# Engineering an antibody Fv against a bacterial deaminase

The target is a bacterial 2-iminobutanoate/2-iminopropanoate deaminase.

Target sequence: MREIRRTEISDEWAHSGIVEAGDYVFISYCMGNEGQSIENQIHGAFDVLSERLETVGLTLASVVKMDCLFKDIADLSYLGEIIKKRFGGNYPSRKAFETKFVREGIRFQVDAIAFRG

Starting Fv, numbered sequentially along each chain: VH: QVQLQQSGPRLVRPSQTLSLTCAISGDSISKFRDQWSWIRQSPSRGLEWLGRTSVKRTGGNDYAVSVKSRITVNPDTSRNQFTLQLNSVTPEDTALYYCARTKRPPFYYSKDTFDYWGQGTLVTVSS VL: QSALTQPASVSGSPGQSITISCTGTSSDIGDYAYFNWYQQHPDKAPKVLLYENSKRASGVSSRFSGSKSGNTASLTISGLQAEDQADYHCSSVTEDGYYVFGGGTKLTVL

A model of the two together, with the target as the first chain:
Amino acid sequence: MREIRRTEISDEWAHSGIVEAGDYVFISYCMGNEGQSIENQIHGAFDVLSERLETVGLTLASVVKMDCLFKDIADLSYLGEIIKKRFGGNYPSRKAFETKFVREGIRFQVDAIAFRG
Amino acid sequence: QVQLQQSGPRLVRPSQTLSLTCAISGDSISKFRDQWSWIRQSPSRGLEWLGRTSVKRTGGNDYAVSVKSRITVNPDTSRNQFTLQLNSVTPEDTALYYCARTKRPPFYYSKDTFDYWGQGTLVTVSS
Amino acid sequence: QSALTQPASVSGSPGQSITISCTGTSSDIGDYAYFNWYQQHPDKAPKVLLYENSKRASGVSSRFSGSKSGNTASLTISGLQAEDQADYHCSSVTEDGYYVFGGGTKLTVL
């Protein structure tokens, strides 16, 4: 059996920021620059995702799936150009949808599955 | 413990470039979560954030609108320090200059505070 | 011009409560911006008191409290003491990611 390794554990929210299971790495929701513009929040979320991936020796190029969550789905129009800049043609499989967040200043979150290759 | 140690000239003539250095100990300039800024203080304008450098992209603009045409903030990862260059100074740039760190927590909370500051460098711009 | 407006000075007597306001005066301060507060004694660098509108930094007395309503943040100091005499600065981050400070408030303890 393959071992499961959990890091960046939050007892307060009952989740792991990172779960490694065999060749796959599961990254819990990422967000950043809360209270700023949607463009800055998308970049901030990808910065957190990139930081977490680095702790396990991976990059954004390792992401195979991500869910992109928006406070207002109209903000989806900002996502494509930023993905092109950040992922450099290595586009993950993704879904985008609208949701309500626990904090008022959040306009974007992303979670992800990465593959070690 | 994090310490920020500033160095640089205290007197600069108008039209010249103001250059200051901030050396970091107890932390690394290349850490993703931290941002490194220059802030100045004068009696007439109070505290003014001038700009930042970050090894990782965080979005947004890196320099305050009031100075963006004249300022550069550069990291030096090999020396674990960062610099301020402010070109074409005038007497209105006379101020107490601070370097400062913004530490970001690991769990997605916005904590945009300057938690460690350098000792301050009073720079006088006069002819 | 600063995007954040504070009164230039406030005063109080020992044991009283005082409140310092900080109001966003620029369209760049979003409705959900977070406000931070710094205390600065003479000849010292500023020190963080409050972050995220109301959370106390480590070691900060519960006499310091904060709140936010719309684009106005408030710092309240209860049980005023002589050592509270200092400058108080609010700060925030604009929607475009600029850090901004208020003009500062000088607190005098009479």

Nothing here rests on measurement: every structure and every effect on binding is predicted.

## Trial 1: light V93L

The model says light V93L greatly weakens the interface with the target. In the parent, the best design so far, this CDR-L3 valine rests against target Q36. With leucine, the Fv has no reliable placement on the target. The longer side chain may fit poorly beside this target loop, but there are no new contacts to confirm it. Valine stays.

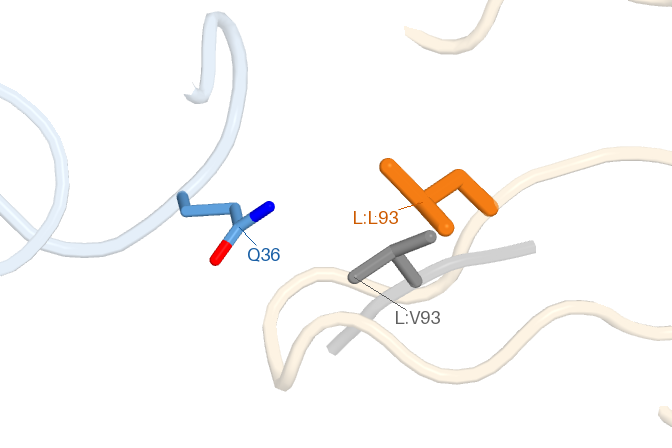
Light V93L beside target Q36, with the old side chain in gray, the new one in orange and the target in blue. These views use one predicted model apiece and draw its polar contacts as dashes; the discussion ignores those that don't recur across predictions.

## Trial 2: heavy F32R

Computed against the parent, heavy F32R is strongly positive for binding. The CDR-H1 phenylalanine lies against target D47 and E51, on an acidic helical surface. Arginine instead forms a salt bridge with target E54, and this charge pairing plausibly explains the gain. In CDR-H3, heavy Y108 also picks up target R103, and heavy Y109 picks up target G32 and V48. This variant becomes the parent.

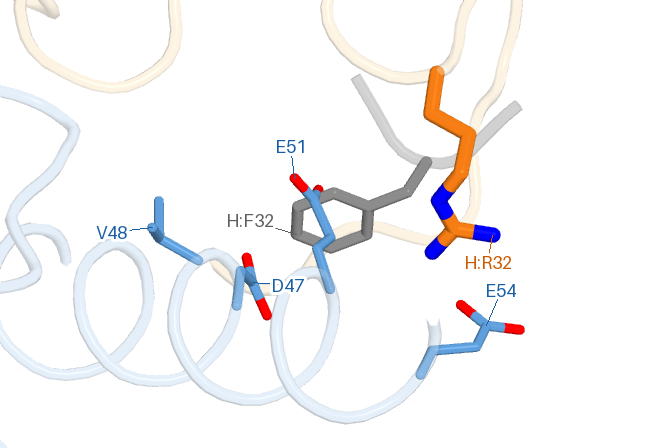
Heavy F32R with target D47, V48, E51 and E54.

## Trial 3: light Y32F

Under light Y32F, predicted binding to the target is worse. Either ring at this CDR-L1 position lies against target K71, E104 and R107, so the local contacts do not explain why the hydroxyl matters. The losses appear elsewhere: heavy F107, Y108 and Y109 part from target Y29, R103 and G32, respectively. The parent keeps its tyrosine.

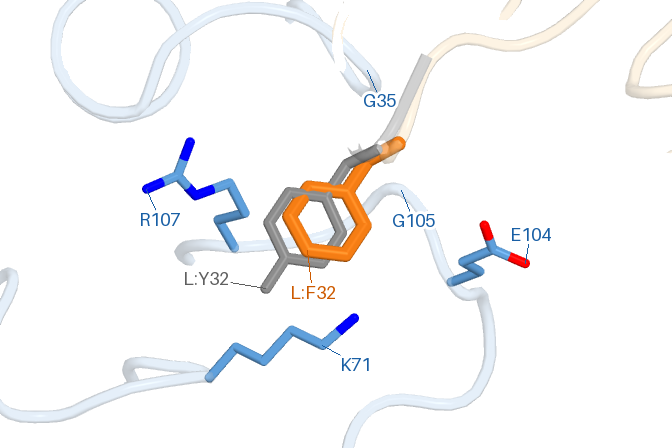
Light Y32F with target K71, E104 and R107.

## Trial 4: light Y34F

What light Y34F produces is much weaker predicted binding. This CDR-L1 tyrosine hydrogen-bonds to target E34 and the backbone of target G105. Phenylalanine sits against target E34 and G35 but, lacking the hydroxyl, makes neither bond, which probably accounts for much of the loss. Heavy R33 also loses its salt bridge to target E51. The mutation is dropped.

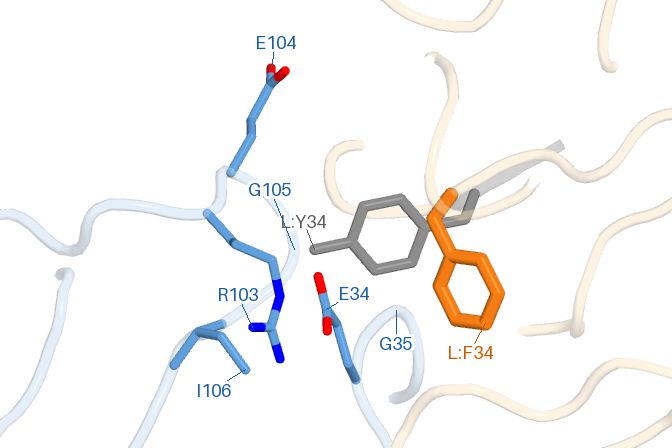
Light Y34F with target E34, G35 and G105.

## Trial 5: light A33F and light N53K

The bottom line on light A33F with light N53K is far poorer predicted binding. In the parent, light A33 in CDR-L1 only grazes target G35, and light N53 in CDR-L2 just reaches target E104. The variant has no dependable bound arrangement. The bulky ring may crowd the target loop, but its effect cannot be separated from that of the added charge. Neither mutation is kept.

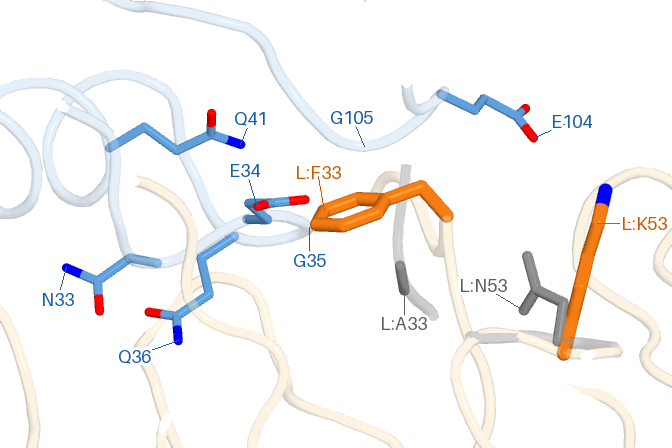
Light A33F and N53K, laid onto the parent's pose, near target G35 and E104.

## Trial 6: heavy Y109F and light E95S

According to the model, heavy Y109F with light E95S severely weakens the interface. Heavy Y109 in CDR-H3 nestles among target M31, G32, E34 and V48, while light E95 in CDR-L3 makes backbone hydrogen bonds with target S37 and N40. Without the hydroxyl and the carboxylate, the Fv cannot be placed with confidence. Either mutation could be responsible, and the parent stands.

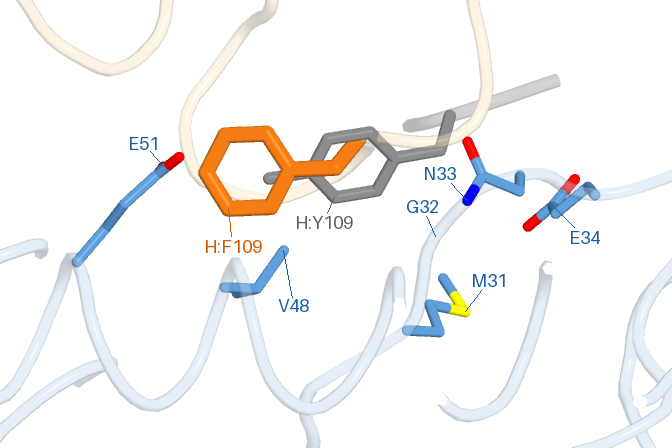
Heavy Y109F with target M31, G32, E34 and V48.

## Trial 7: heavy D112T

Compared with the parent, heavy D112T is computed to be roughly flat for binding. The CDR-H3 aspartate only brushes target E34, and threonine makes no lasting contact, so removing this peripheral charge seems to matter little. Elsewhere, heavy F107 gains target S10 while heavy Y109 loses target M31. The mutation is not carried forward.

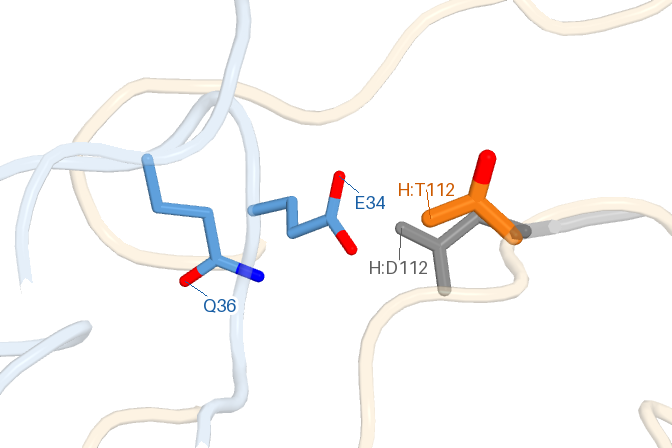
Heavy D112T near target E34 and Q36.

## Trial 8: light Y32Q

Under light Y32Q, modelled binding is far worse. The tyrosine's contacts with target K71, E104 and R107 give way to an uncertain complex. Glutamine is polar but offers no broad, flat face to those long side chains. Since phenylalanine costs less at this position, the ring and the hydroxyl both appear to contribute. Tyrosine remains.

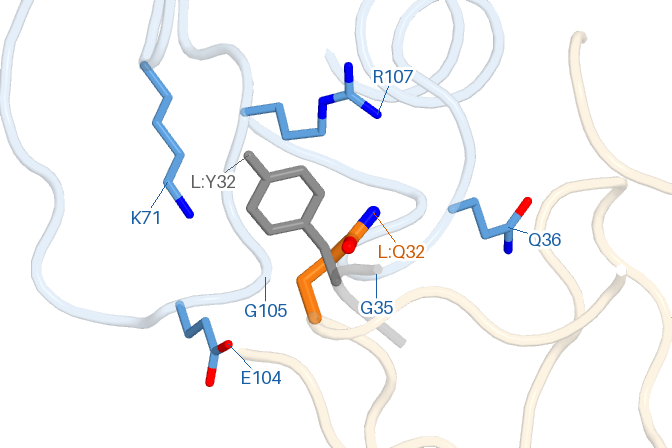
Light Y32Q with target K71, E104 and R107.

## Trial 9: heavy F107R and light E52D

Together, heavy F107R and light E52D produce much weaker predicted binding. Heavy F107 in CDR-H3 fits against target H15, G17, Y29 and R52, whereas arginine merely skims target I9 and S10, and the Fv shifts on the target. In CDR-L2, the shorter aspartate keeps the salt bridge to target R103 but loses the packing. The missing ring is a plausible cause, though it is not tested alone. Both mutations are discarded.

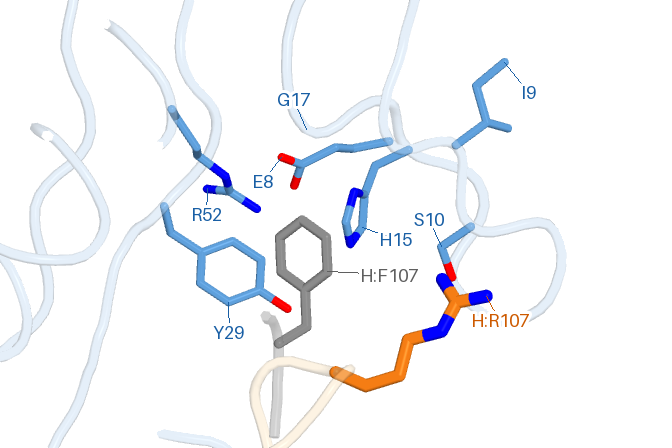
Heavy F107R with target I9, S10, H15, G17, Y29 and R52.

## Trial 10: light T94A and light D96P

For light T94A with light D96P, the bottom line is much poorer computed binding. Both CDR-L3 residues lightly touch target Q36, and light D96 also grazes target N40. No trustworthy complex emerges for the variant. Proline restricts the backbone and might disturb the hydrogen bonds of neighboring light E95, although losing the threonine could matter too. The parent is unchanged.

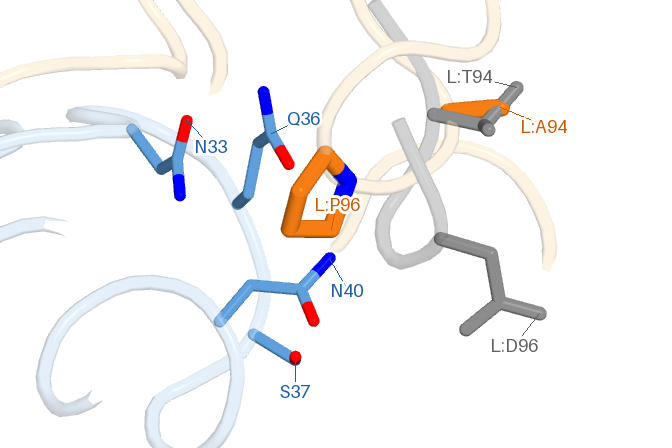
Light T94A and D96P, laid onto the parent's pose, near target Q36, S37 and N40.

## Trial 11: heavy R32F and heavy T58S

The model says heavy R32F with heavy T58S greatly weakens the interface. The restored phenylalanine trades the salt bridge with target E54 for packing against target D47 and E51. In CDR-H2, serine gives up threonine's contact with target H43 and hydrogen-bonds to target R86. Trial 2 suggests that the reversion is costly, while serine's own effect remains unknown. Neither is adopted.

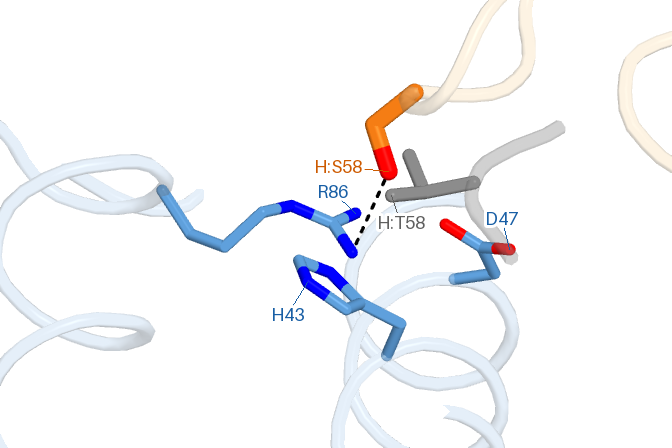
Heavy T58S with target H43, D47 and R86.

## Trial 12: heavy R33A and heavy Y109L

Computed against the parent, heavy R33A with heavy Y109L is negative for binding. Alanine in CDR-H1 removes a likely repulsion from target R52, but also the salt bridges to target E8 and E51. Leucine leaves the tyrosine's site around target M31 and E34 and scarcely reaches target R103. A new salt bridge from heavy R104 to target E51 apparently does not make up for these losses. The parent stands.

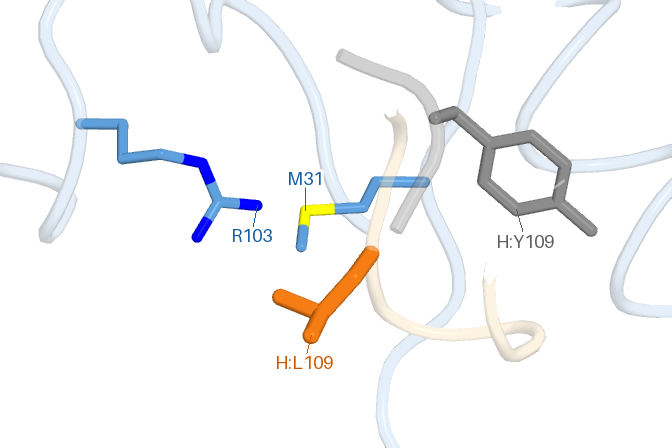
Heavy Y109L, with the parent laid onto the new pose, near target M31 and R103.

## Trial 13: light Y34R

Under light Y34R, binding is expected to be worse. Arginine forms a salt bridge with target E34, but it loses the hydrogen bond to the backbone of target G105 and brings positive charge close to target R103. A site flanked by both charges seems to suit tyrosine's neutral hydroxyl better. Keeping a polar link to target E34 may explain why arginine costs less than phenylalanine. Tyrosine is retained.

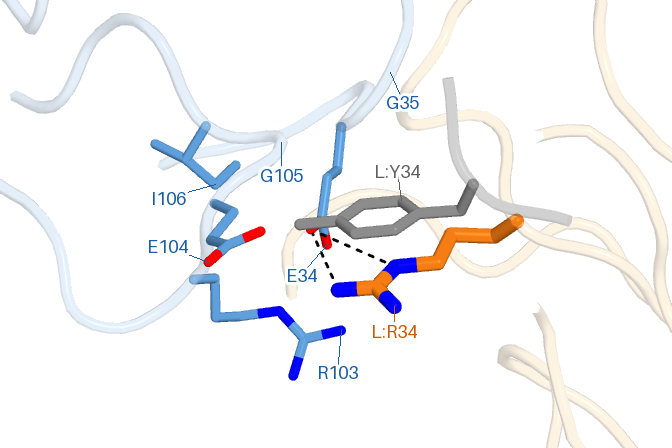
Light Y34R with target E34, R103 and G105.

## Trial 14: light Y32A and light Y34H

What light Y32A and light Y34H produce is far weaker modelled binding, with no credible placement of the Fv. Alanine removes the ring that meets target K71, E104 and R107. Histidine may be too short to reproduce the hydrogen bonds to target E34 and G105. Both positions are sensitive to single mutations, so both may contribute here. The pair is dropped.

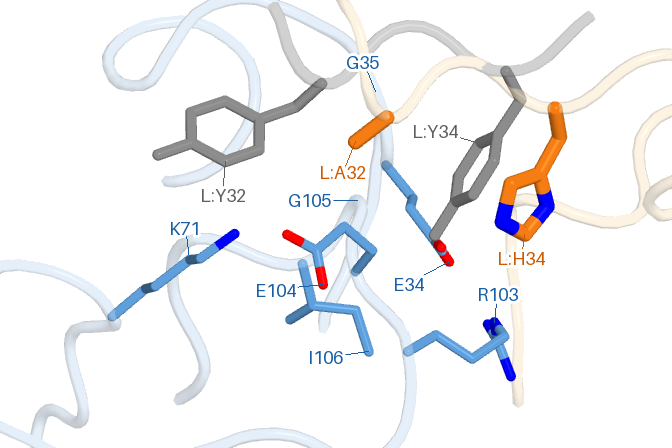
Light Y32A and Y34H with target E34, K71, E104 and G105.

## Trial 15: heavy T58Y and light A33K

The bottom line on heavy T58Y with light A33K is far poorer predicted binding. In the parent, heavy T58 rests on target H43, and light A33 is at the edge of contact with target G35. Both replacements add bulk, and lysine adds charge. The modelled complex is too uncertain to show which is at fault, and neither is kept.

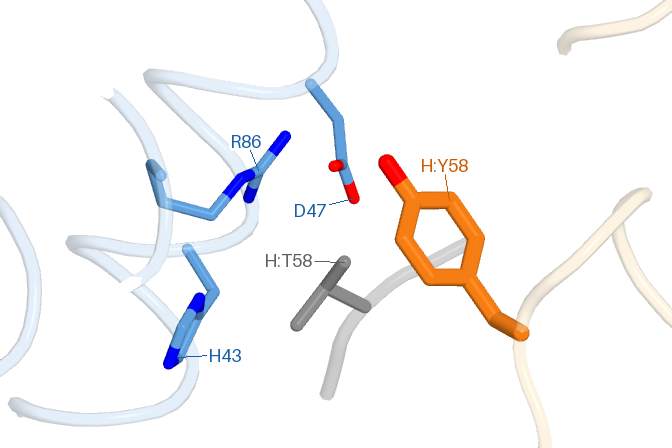
Heavy T58Y, laid onto the parent's pose, near target H43, D47 and R86.

## Trial 16: heavy R32F and light Y32A

In the model, heavy R32F with light Y32A sharply weakens the interface. Heavy position 32 again loses its salt bridge to target E54, although heavy K56 gains one. The light-chain alanine only brushes target G35, E104 and G105, and light Y34 loses its hold on target G105. Earlier trials suggest that each mutation carries a cost. The parent remains.

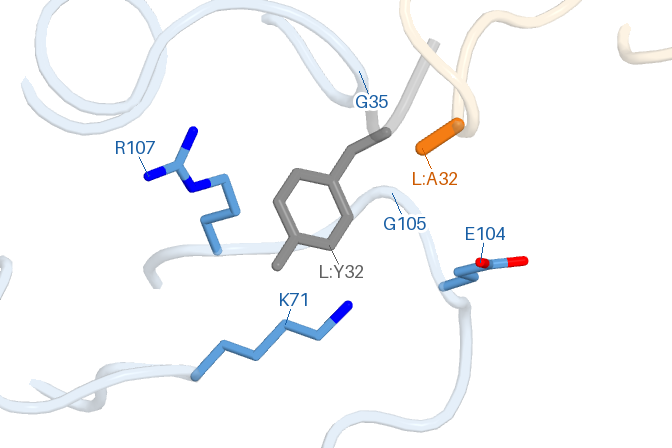
Light Y32A with target G35, K71, E104, G105 and R107.

## Trial 17: heavy R32W and heavy T58Y

Computed against the parent, heavy R32W with heavy T58Y is positive for binding. Tryptophan spreads across target D47, S50, E51 and E54, replacing the salt bridge to target E54 with a hydrogen bond. Tyrosine keeps the contact with target H43, reaches target R86 and makes a backbone hydrogen bond with target D47. Heavy K56 and R104 gain salt bridges to target E54 and E51, respectively, while heavy F107 loses target Y29 and R52.

Tryptophan seems to combine phenylalanine's packing with a polar link like arginine's, but neither mutation is isolated, so the credit belongs to the pair. The result also casts suspicion on light A33K in trial 15. Both mutations are kept.

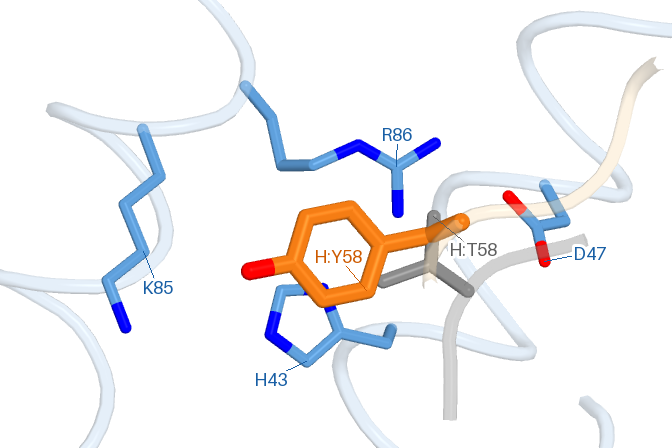
Heavy T58Y with target H43, D47, K85 and R86.

## The final design

The best design differs from the start by heavy F32W and heavy T58Y. It is predicted to bind far better than the starting Fv, and its interface is modelled with confidence.

Final sequence: VH: QVQLQQSGPRLVRPSQTLSLTCAISGDSISKWRDQWSWIRQSPSRGLEWLGRTSVKRYGGNDYAVSVKSRITVNPDTSRNQFTLQLNSVTPEDTALYYCARTKRPPFYYSKDTFDYWGQGTLVTVSS VL: QSALTQPASVSGSPGQSITISCTGTSSDIGDYAYFNWYQQHPDKAPKVLLYENSKRASGVSSRFSGSKSGNTASLTISGLQAEDQADYHCSSVTEDGYYVFGGGTKLTVL

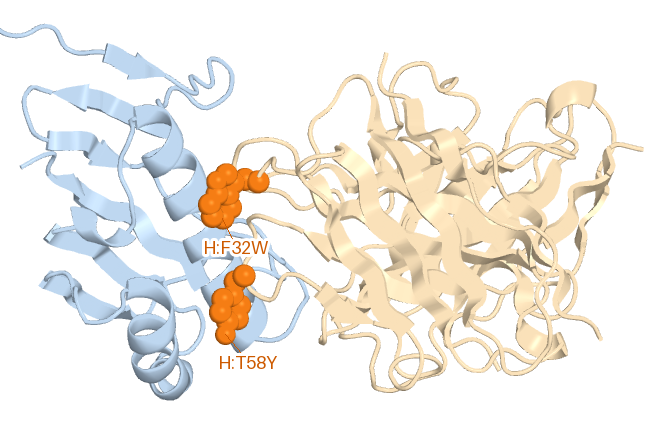
The whole final complex, with the target in pale blue, the Fv in pale orange and the side chains of heavy W32 and Y58 as orange spheres.

## What this target wants from a binder

Along the target's acidic helix, the predictions favor a large side chain at heavy position 32 that makes a polar contact with target E54. Arginine serves, and tryptophan paired with heavy Y58, which lies against target H43 and R86, serves better. Heavy R33, K56 and R104 supply positive charges for target E8, E51 and E54, while aromatic heavy F107 and Y108 cover the target loops around S10, H15 and M31.

On the light chain, the predictions favor tyrosine at positions 32 and 34, the first lying against the loop around target E104 and the second hydrogen-bonding to target E34. Acidic light E52 pairs with target R103. In CDR-L3, compact light V93 meets target Q36, and light E95 and D96 provide backbone hydrogen bonds around target S37 and N40.

The predictions argue against replacing either of those light-chain tyrosines, even with phenylalanine, against leucine at light position 93, and against phenylalanine at heavy position 32. On the weaker evidence of paired mutations, they also disfavor bulk at light position 33, proline at light position 96, and the loss of heavy R33, F107 or Y109.